# A nanobody against a bacterial DUF3291 domain-containing protein

Target sequence: MPAIPWRTFGAPDPNGDFAALLSYLPLKSYWRVFPFFFYTAQVMKQLASARGLLGYALLARPLSKRFWTLSAWKNGEALRAFVQHPPHLRIMTALAPHMDKTKFIRWTVKGSQLPLQWDHALERFDGNHTTKDG

Starting nanobody sequence: QVQLQESGGGLVQPGGSLRLSCIASGRTSSIYEMGWFRQVPGKERTFVSGIDLSSGKTYYVNSVKGRFTISRDRAKNTVYLQMNSLKPEDTAVYYCAAFNILTWRAYWGQGTQVTVSS

Predicted structure:
Amino acid sequence: MPAIPWRTFGAPDPNGDFAALLSYLPLKSYWRVFPFFFYTAQVMKQLASARGLLGYALLARPLSKRFWTLSAWKNGEALRAFVQHPPHLRIMTALAPHMDKTKFIRWTVKGSQLPLQWDHALERFDGNHTTKDG
Amino acid sequence: QVQLQESGGGLVQPGGSLRLSCIASGRTSSIYEMGWFRQVPGKERTFVSGIDLSSGKTYYVNSVKGRFTISRDRAKNTVYLQMNSLKPEDTAVYYCAAFNILTWRAYWGQGTQVTVSS
Repeated sequence: MPAIPWRTFGAPDPNGDFAALLSYLPLKSYWRVFPFFFYTAQVMKQLASARGLLGYALLARPLSKRFWTLSAWKNGEALRAFVQHPPHLRIMTALAPHMDKTKFIRWTVKGSQLPLQWDHALERFDGNHTTKDG
Repeated sequence: QVQLQESGGGLVQPGGSLRLSCIASGRTSSIYEMGWFRQVPGKERTFVSGIDLSSGKTYYVNSVKGRFTISRDRAKNTVYLQMNSLKPEDTAVYYCAAFNILTWRAYWGQGTQVTVSS
């Protein structure tokens, strides 16, 4: 499977509850695929030092202009802090006009369910109710 | 660390055919998708066709479906674009692109000119 495999950043309590996120990021234009790779490389550097990150994986289909991110966090506060901190904040602001309809799906997982599995995450995406902002 | 070399462009009459080649060299083992884009002067590059090197799945922009065929020779690290029934609106510089998803990098070739002139 051509994806960046799960990178682990913590050893969570197997019985603890943690925040999971699946982001779907479709681009309007093939020209934007190249800046998207550049920007997401910067976000990966931010993730490497993000407080409360337990792990992440990325999935890319450049030839169909579709990208997904999958991540697990200590709690929702850690996730919000990452999302709202530069460079992620600045990058998403720059990319937003060039995206088709994005989706963000959040759920709770037990530590024993980490690493998150793409098959299970994509079932949530395909079974597909529009996620409330939150 | 990946170099792409296109060839096969040229001048052809409407209805004619050309076959483009793109040879990848360097660190190619983790390149998973390759494709062709084209550019008319003064405009941005646009997608033409692509191929997933692991599954063989192919992609085409609607304006070339049925006329263009993308294929691969994995042993030679080469991707081909067979262009049939060429039209004046196919005139452009054609660029090969490659995507290394494991290192999160994208590469371009230098381009090859295709001119379809009545």

The site combines the target's N-terminal loop, a helical face bearing Tyr30, Trp31, Phe34 and Phe37, and two strands joined by a loop containing Pro62 and Leu63. The binder meets this largely nonpolar surface with its framework and its three binding loops, CDR1, CDR2 and CDR3. Numbering runs sequentially along each chain, not by an antibody scheme.

All structures and binding outcomes here come from computation, not measurement. Each candidate carries one binder mutation and is compared with the parent, the best design so far, which only an improvement replaces.

## CDR3 and the helical face

F99H replaces a phenylalanine that rests against target Val33, Phe34, Phe37 and Pro62. The mutation appears detrimental to predicted binding. No reliable complex emerges, so the new contacts are unknown. Histidine keeps a ring but is more polar, which probably suits this hydrophobic patch poorly.

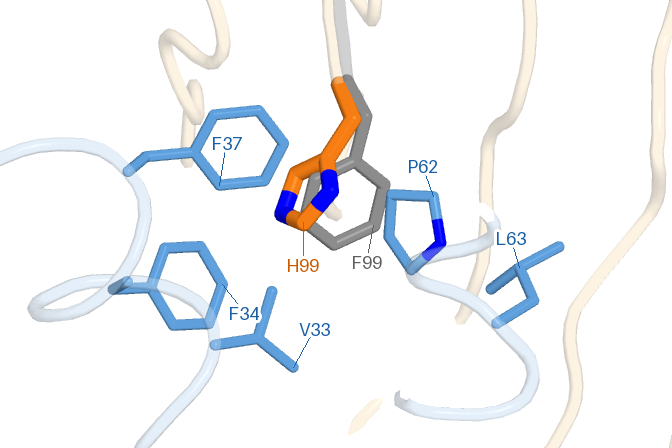
F99H laid onto the parent's pose, with the old side chain gray, the new one orange, and target Val33, Phe34, Phe37, Pro62 and Leu63 blue. In every panel, a dashed line is a polar contact in that particular model; the discussion ignores those that don't recur across predictions.

A106S adds a hydroxyl to an alanine that touches target Phe34 and Phe37. With this mutation, the binder is predicted to bind less strongly. Its placement becomes uncertain, perhaps because the hydroxyl gives up water without finding a good hydrogen-bond partner among the rings.

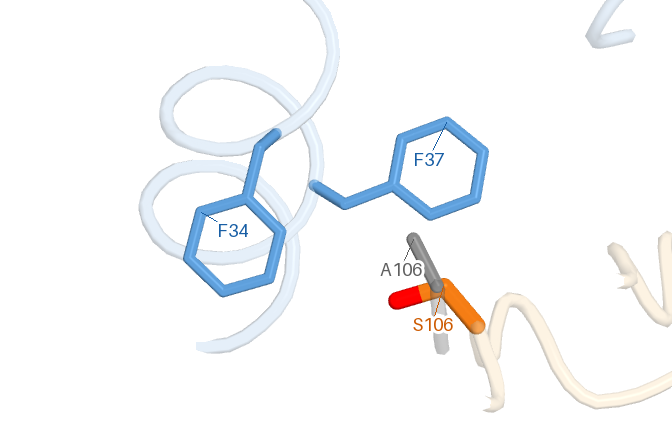
A106S beside target Phe34 and Phe37.

F99I puts a branched aliphatic chain where the ring meets target Val33, Phe34, Phe37 and Pro62. The computed consequence for complex formation is a loss, with no dependable pose. Since histidine and isoleucine both fall short, the position seems to need phenylalanine's combination of size, flatness and hydrophobicity.

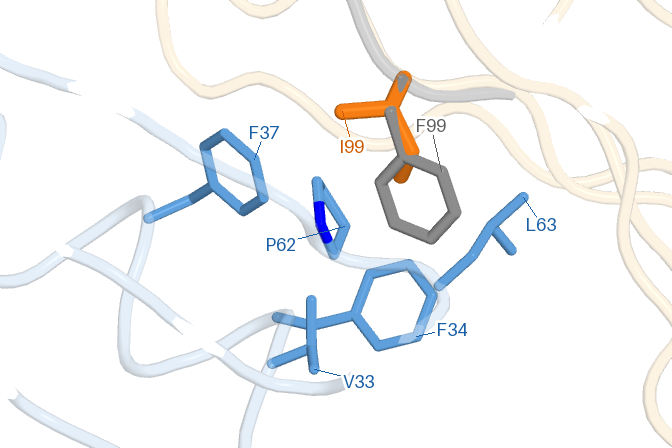
F99I laid onto the parent's pose, with target Val33, Phe34, Phe37, Pro62 and Leu63.

R105I removes a positive charge from a position that only grazes target Phe37. Predicted affinity is lower than the parent's. The complex is poorly defined, and so slight an original contact does not explain why.

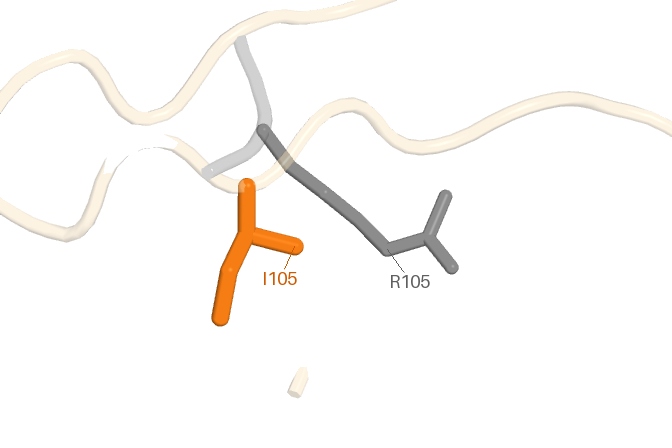
R105I, with no target residue close enough to be drawn.

## Around target Leu63 and Phe34

Y59I changes a CDR2 tyrosine that lies against target Leu63. Binding is expected to decrease relative to the parent. The candidate cannot be placed reliably, and the shorter isoleucine may lack the reach or broad face needed to cover that leucine.

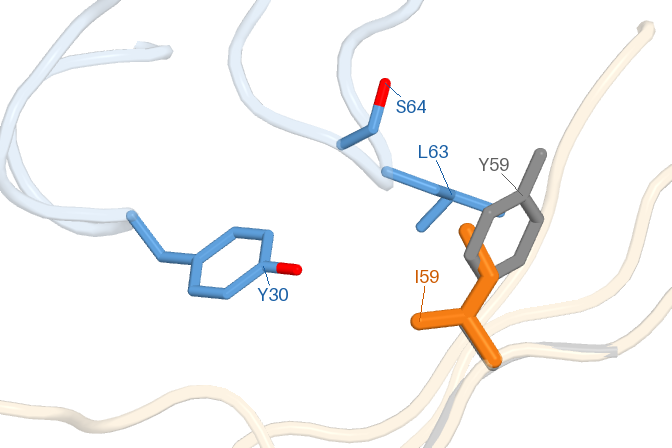
Y59I laid onto the parent's pose, with target Tyr30, Leu63 and Ser64.

A97I enlarges an alanine at the base of CDR3 that contacts target Phe34. In the model, this appears harmful to binding, and no settled arrangement results. A methyl group may already fill the available space, in which case extra bulk crowds the interface.

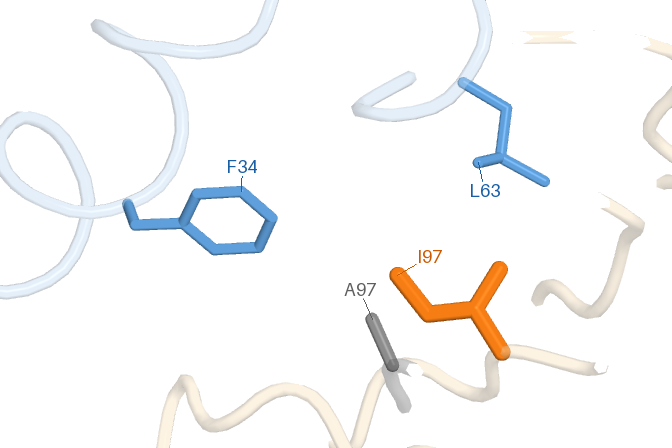
A97I beside target Phe34 and Leu63.

## CDR3 and the target's N-terminal loop

I101Y introduces a large aromatic side chain where isoleucine touches target Pro2 and Ala60. So mutated, the binder is expected to hold the target less strongly. Its contacts cannot be assigned with confidence, but tyrosine may be too bulky for the space between loop and strand.

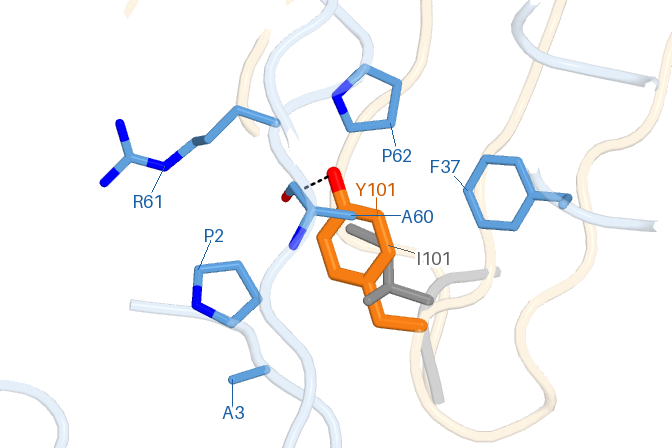
I101Y among target Pro2, Ala3, Phe37, Ala60, Arg61 and Pro62.

L102G removes a side chain that only brushes target Ala3 and Ile4. The modelled result is a gain in binding, and L102G is carried forward. Gly102 just grazes target Ile4. Elsewhere, binder Glu33 gains contact with target Arg61 and binder Ile101 with target Ala3, while binder Trp104 loses its hydrogen bond to target Thr40. Glycine's backbone freedom plausibly lets the loop settle more comfortably.

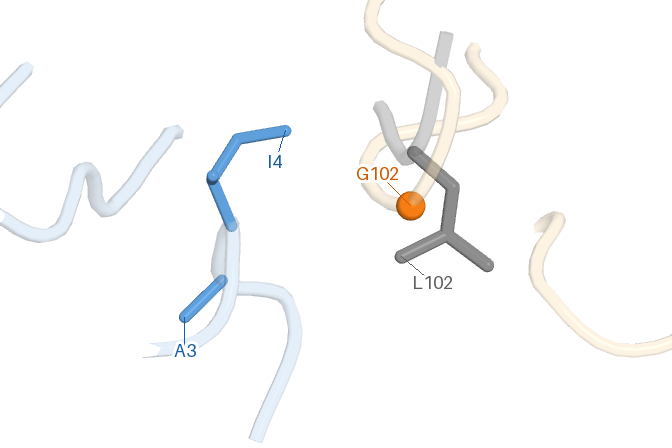
L102G beside target Ala3 and Ile4.

I101S places a small polar residue where isoleucine now touches target Pro2, Ala3, Phe37, Ala60 and Pro62. Computed affinity is far lower than the parent's, and no trustworthy pose remains. In this parent, isoleucine probably supplies nonpolar packing that serine cannot replace.

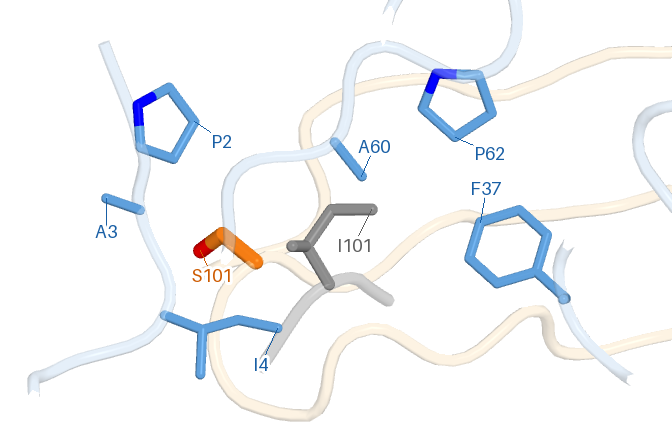
I101S among target Pro2, Ala3, Ile4, Phe37, Ala60 and Pro62.

N100R swaps an asparagine with no consistent target contact for a long, positively charged residue. Binding is expected to increase greatly, and N100R joins L102G in the parent. Arg100 itself only skims target Ala3, but other contacts rearrange. Binder Tyr32 trades target Pro2 for Ala3 and Pro62, binder Phe37 gains target Leu63, and binder Ile101 leaves target Pro2 and Ala3. With no salt bridge from the arginine to the target, the benefit seems indirect, perhaps a reseating of the loops.

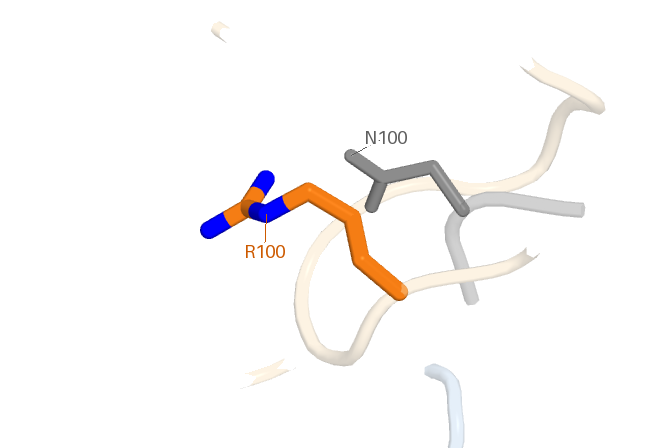
N100R, with no target residue near enough to be shown.

## CDR1, CDR2 and the loop between the target's strands

Y32I replaces the CDR1 tyrosine that now leans on target Ala3 and Pro62. The mutation appears severely detrimental to predicted binding. The binding geometry becomes uncertain. Aromatic faces stack well on proline rings, and isoleucine probably cannot reproduce that fit.

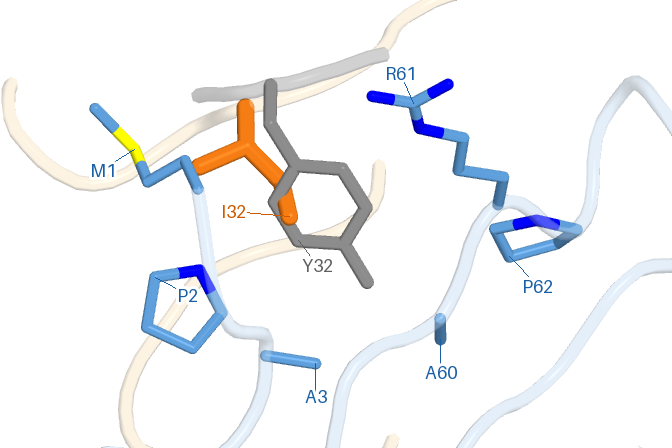
Y32I with target Met1, Pro2, Ala3, Ala60, Arg61 and Pro62.

G50D adds an acidic side chain to a CDR2 glycine in marginal contact with target Leu63. This candidate is predicted to bind less strongly. Asp50 hydrogen-bonds to target Ser64, and the pose shifts. Binder Phe47 also gains target Ser64, but binder Phe37 moves from target Phe34 to Tyr30, binder Tyr32 moves from target Ala3 to Pro2, and binder Glu44 loses target Trp31. The new hydrogen bond apparently does not pay for the disturbed packing.

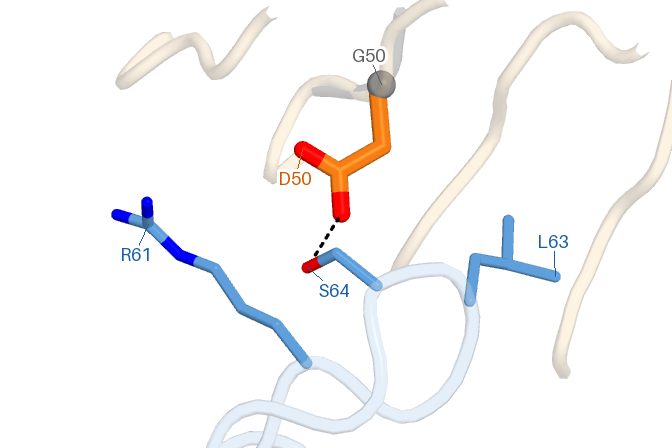
G50D with the parent laid onto the new pose, beside target Arg61, Leu63 and Ser64.

Y32D puts a short carboxylate in place of the ring against target Ala3 and Pro62. The predicted effect on complex formation is a large loss, with no well-defined complex. Target Arg61 is nearby, but any attraction to it seems insufficient to replace the aromatic surface.

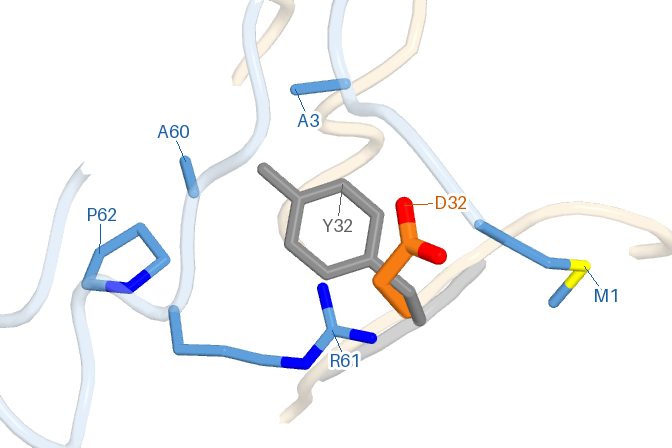
Y32D laid onto the parent's pose, with target Met1, Ala3, Ala60, Arg61 and Pro62.

## The CDR3 tip and neighbouring CDR1

I101S is now made in the parent carrying Arg100, where the isoleucine touches target Met1 and Pro5. Binding is expected to increase, and I101S is kept. Ser101 still contacts target Met1 and hydrogen-bonds to the backbone of target Pro2, while binder Trp104 gains target Phe36 and binder Ala106 gains target Phe34.

Only N100R separates this candidate from the earlier I101S, which fared so poorly. Arg100 seems to have moved position 101 away from the nonpolar patch and toward the target's N-terminal backbone, where a hydroxyl is useful. A mutation's effect can depend on its background.

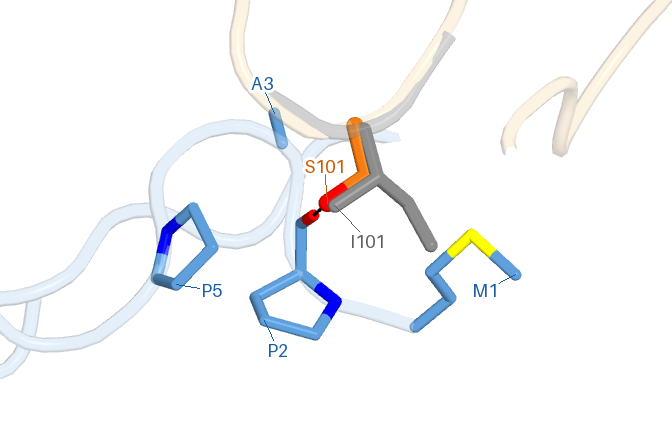
I101S beside target Met1, Pro2, Ala3 and Pro5.

G35N gives an amide side chain to a CDR1 glycine that lightly contacts target Leu63. Modelled affinity is far below the parent's, and the binder finds no convincing placement. There may be no room for this side chain, either against the leucine or within the nanobody itself.

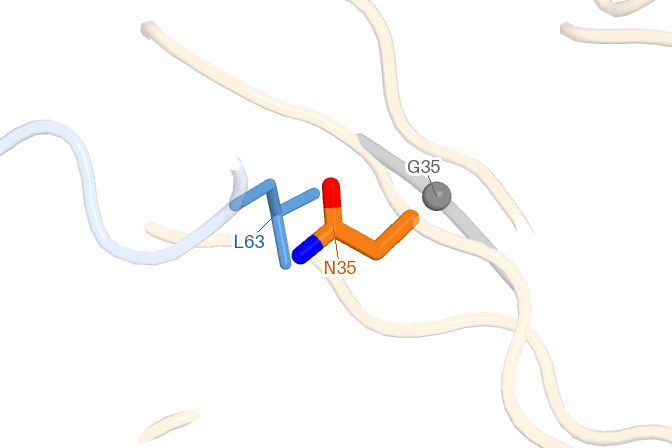
G35N laid onto the parent's pose, beside target Leu63.

G102H adds a ring to the glycine whose backbone now hydrogen-bonds to the backbone of target Ala3. The mutation appears inconsequential for predicted binding, so glycine stays. His102 keeps that bond and adds contact with target Pro5. The main chain probably does the work here, so glycine's flexibility is not essential in this parent.

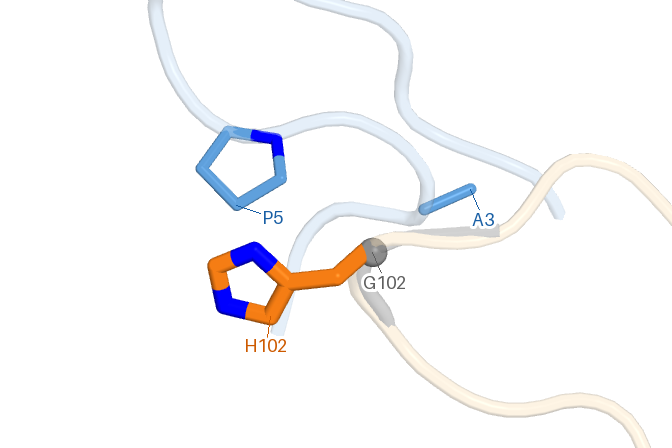
G102H beside target Ala3 and Pro5.

W104D replaces a tryptophan that sits among target Ala3, Ile4, Phe36, Phe37, Thr40, Ala41, Met44, Leu58, Ala60 and Phe67 and hydrogen-bonds to the backbone of target Phe37. The mutated binder is predicted to bind far less strongly. Asp104 reaches only target Ala41 and Met44. Binder Tyr32 also loses target Arg61, and binder Phe99 and Ala106 lose target Phe34. A small charged group likely leaves this hydrophobic pocket underfilled and loosens the surrounding interface.

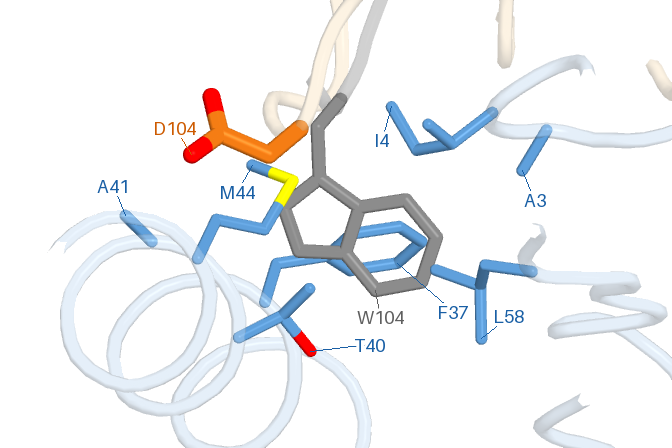
W104D among target Ala3, Ile4, Phe37, Thr40, Ala41, Met44 and Leu58.

Y32E brings a longer acidic side chain to the position where tyrosine now touches target Ala3, Ala60, Arg61 and Pro62. Binding is expected to fall sharply relative to the parent, and the pose is unreliable. Isoleucine, aspartate and glutamate all fare badly, which suggests that losing the ring matters more than charge.

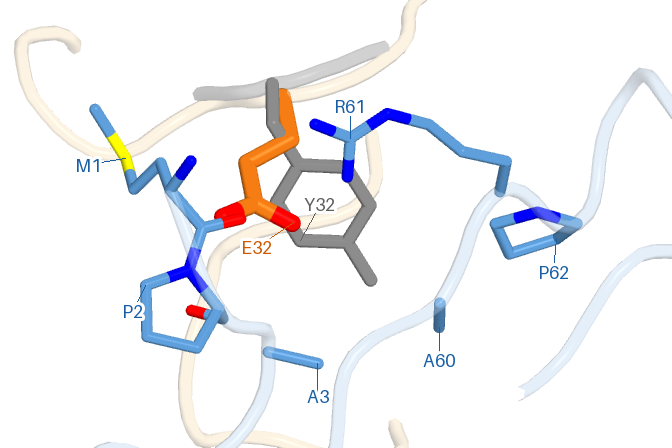
Y32E laid onto the parent's pose, with target Met1, Pro2, Ala3, Ala60, Arg61 and Pro62.

## The whole interface

The best design carries N100R, I101S and L102G, all in CDR3, and its predicted binding is far better than that of the starting nanobody.

Final sequence: QVQLQESGGGLVQPGGSLRLSCIASGRTSSIYEMGWFRQVPGKERTFVSGIDLSSGKTYYVNSVKGRFTISRDRAKNTVYLQMNSLKPEDTAVYYCAAFRSGTWRAYWGQGTQVTVSS

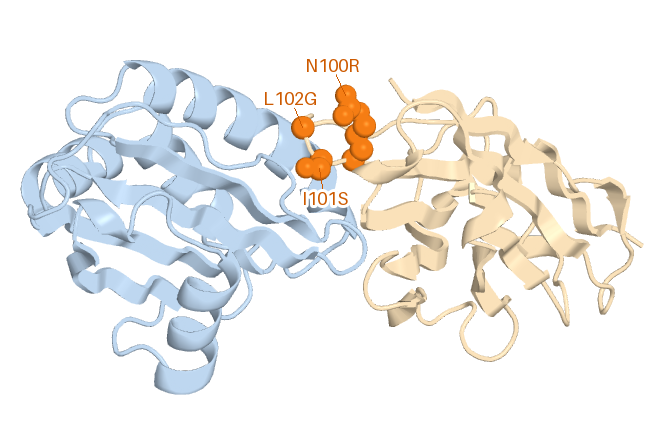
The final complex, with the target pale blue, the binder pale orange and the side chains changed by N100R, I101S and L102G as orange spheres.

The predictions favor a binder built around aromatic side chains. Binder Trp104 fills the hydrophobic pocket between the target's helix and strands, binder Phe99 bridges target Phe34, Phe37, Pro62 and Leu63, and binder Tyr32 covers target Ala3 and Ala60 through Pro62. Binder Tyr59 is preferred over isoleucine beside target Leu63.

Other modelled contacts are untested by mutation. Binder Phe37, Phe47 and Trp108 extend the aromatic surface over the helical face, binder Glu33 hydrogen-bonds to the backbone of target Leu63, and binder Asp52 forms a salt bridge with target Arg61.

Along the target's N-terminal loop, the predictions favor hydrogen bonds to its backbone. In the binder, they favor arginine at 100, serine at 101 only once that arginine is present, and glycine or histidine at 102. They also favor keeping binder Gly35, Gly50, Ala97 and Ala106 small, and retaining Arg105 for reasons the contacts leave unclear. They weigh against giving up the central aromatic rings, putting polar or charged groups into the hydrophobic patches, and adding bulk where the surfaces already fit closely.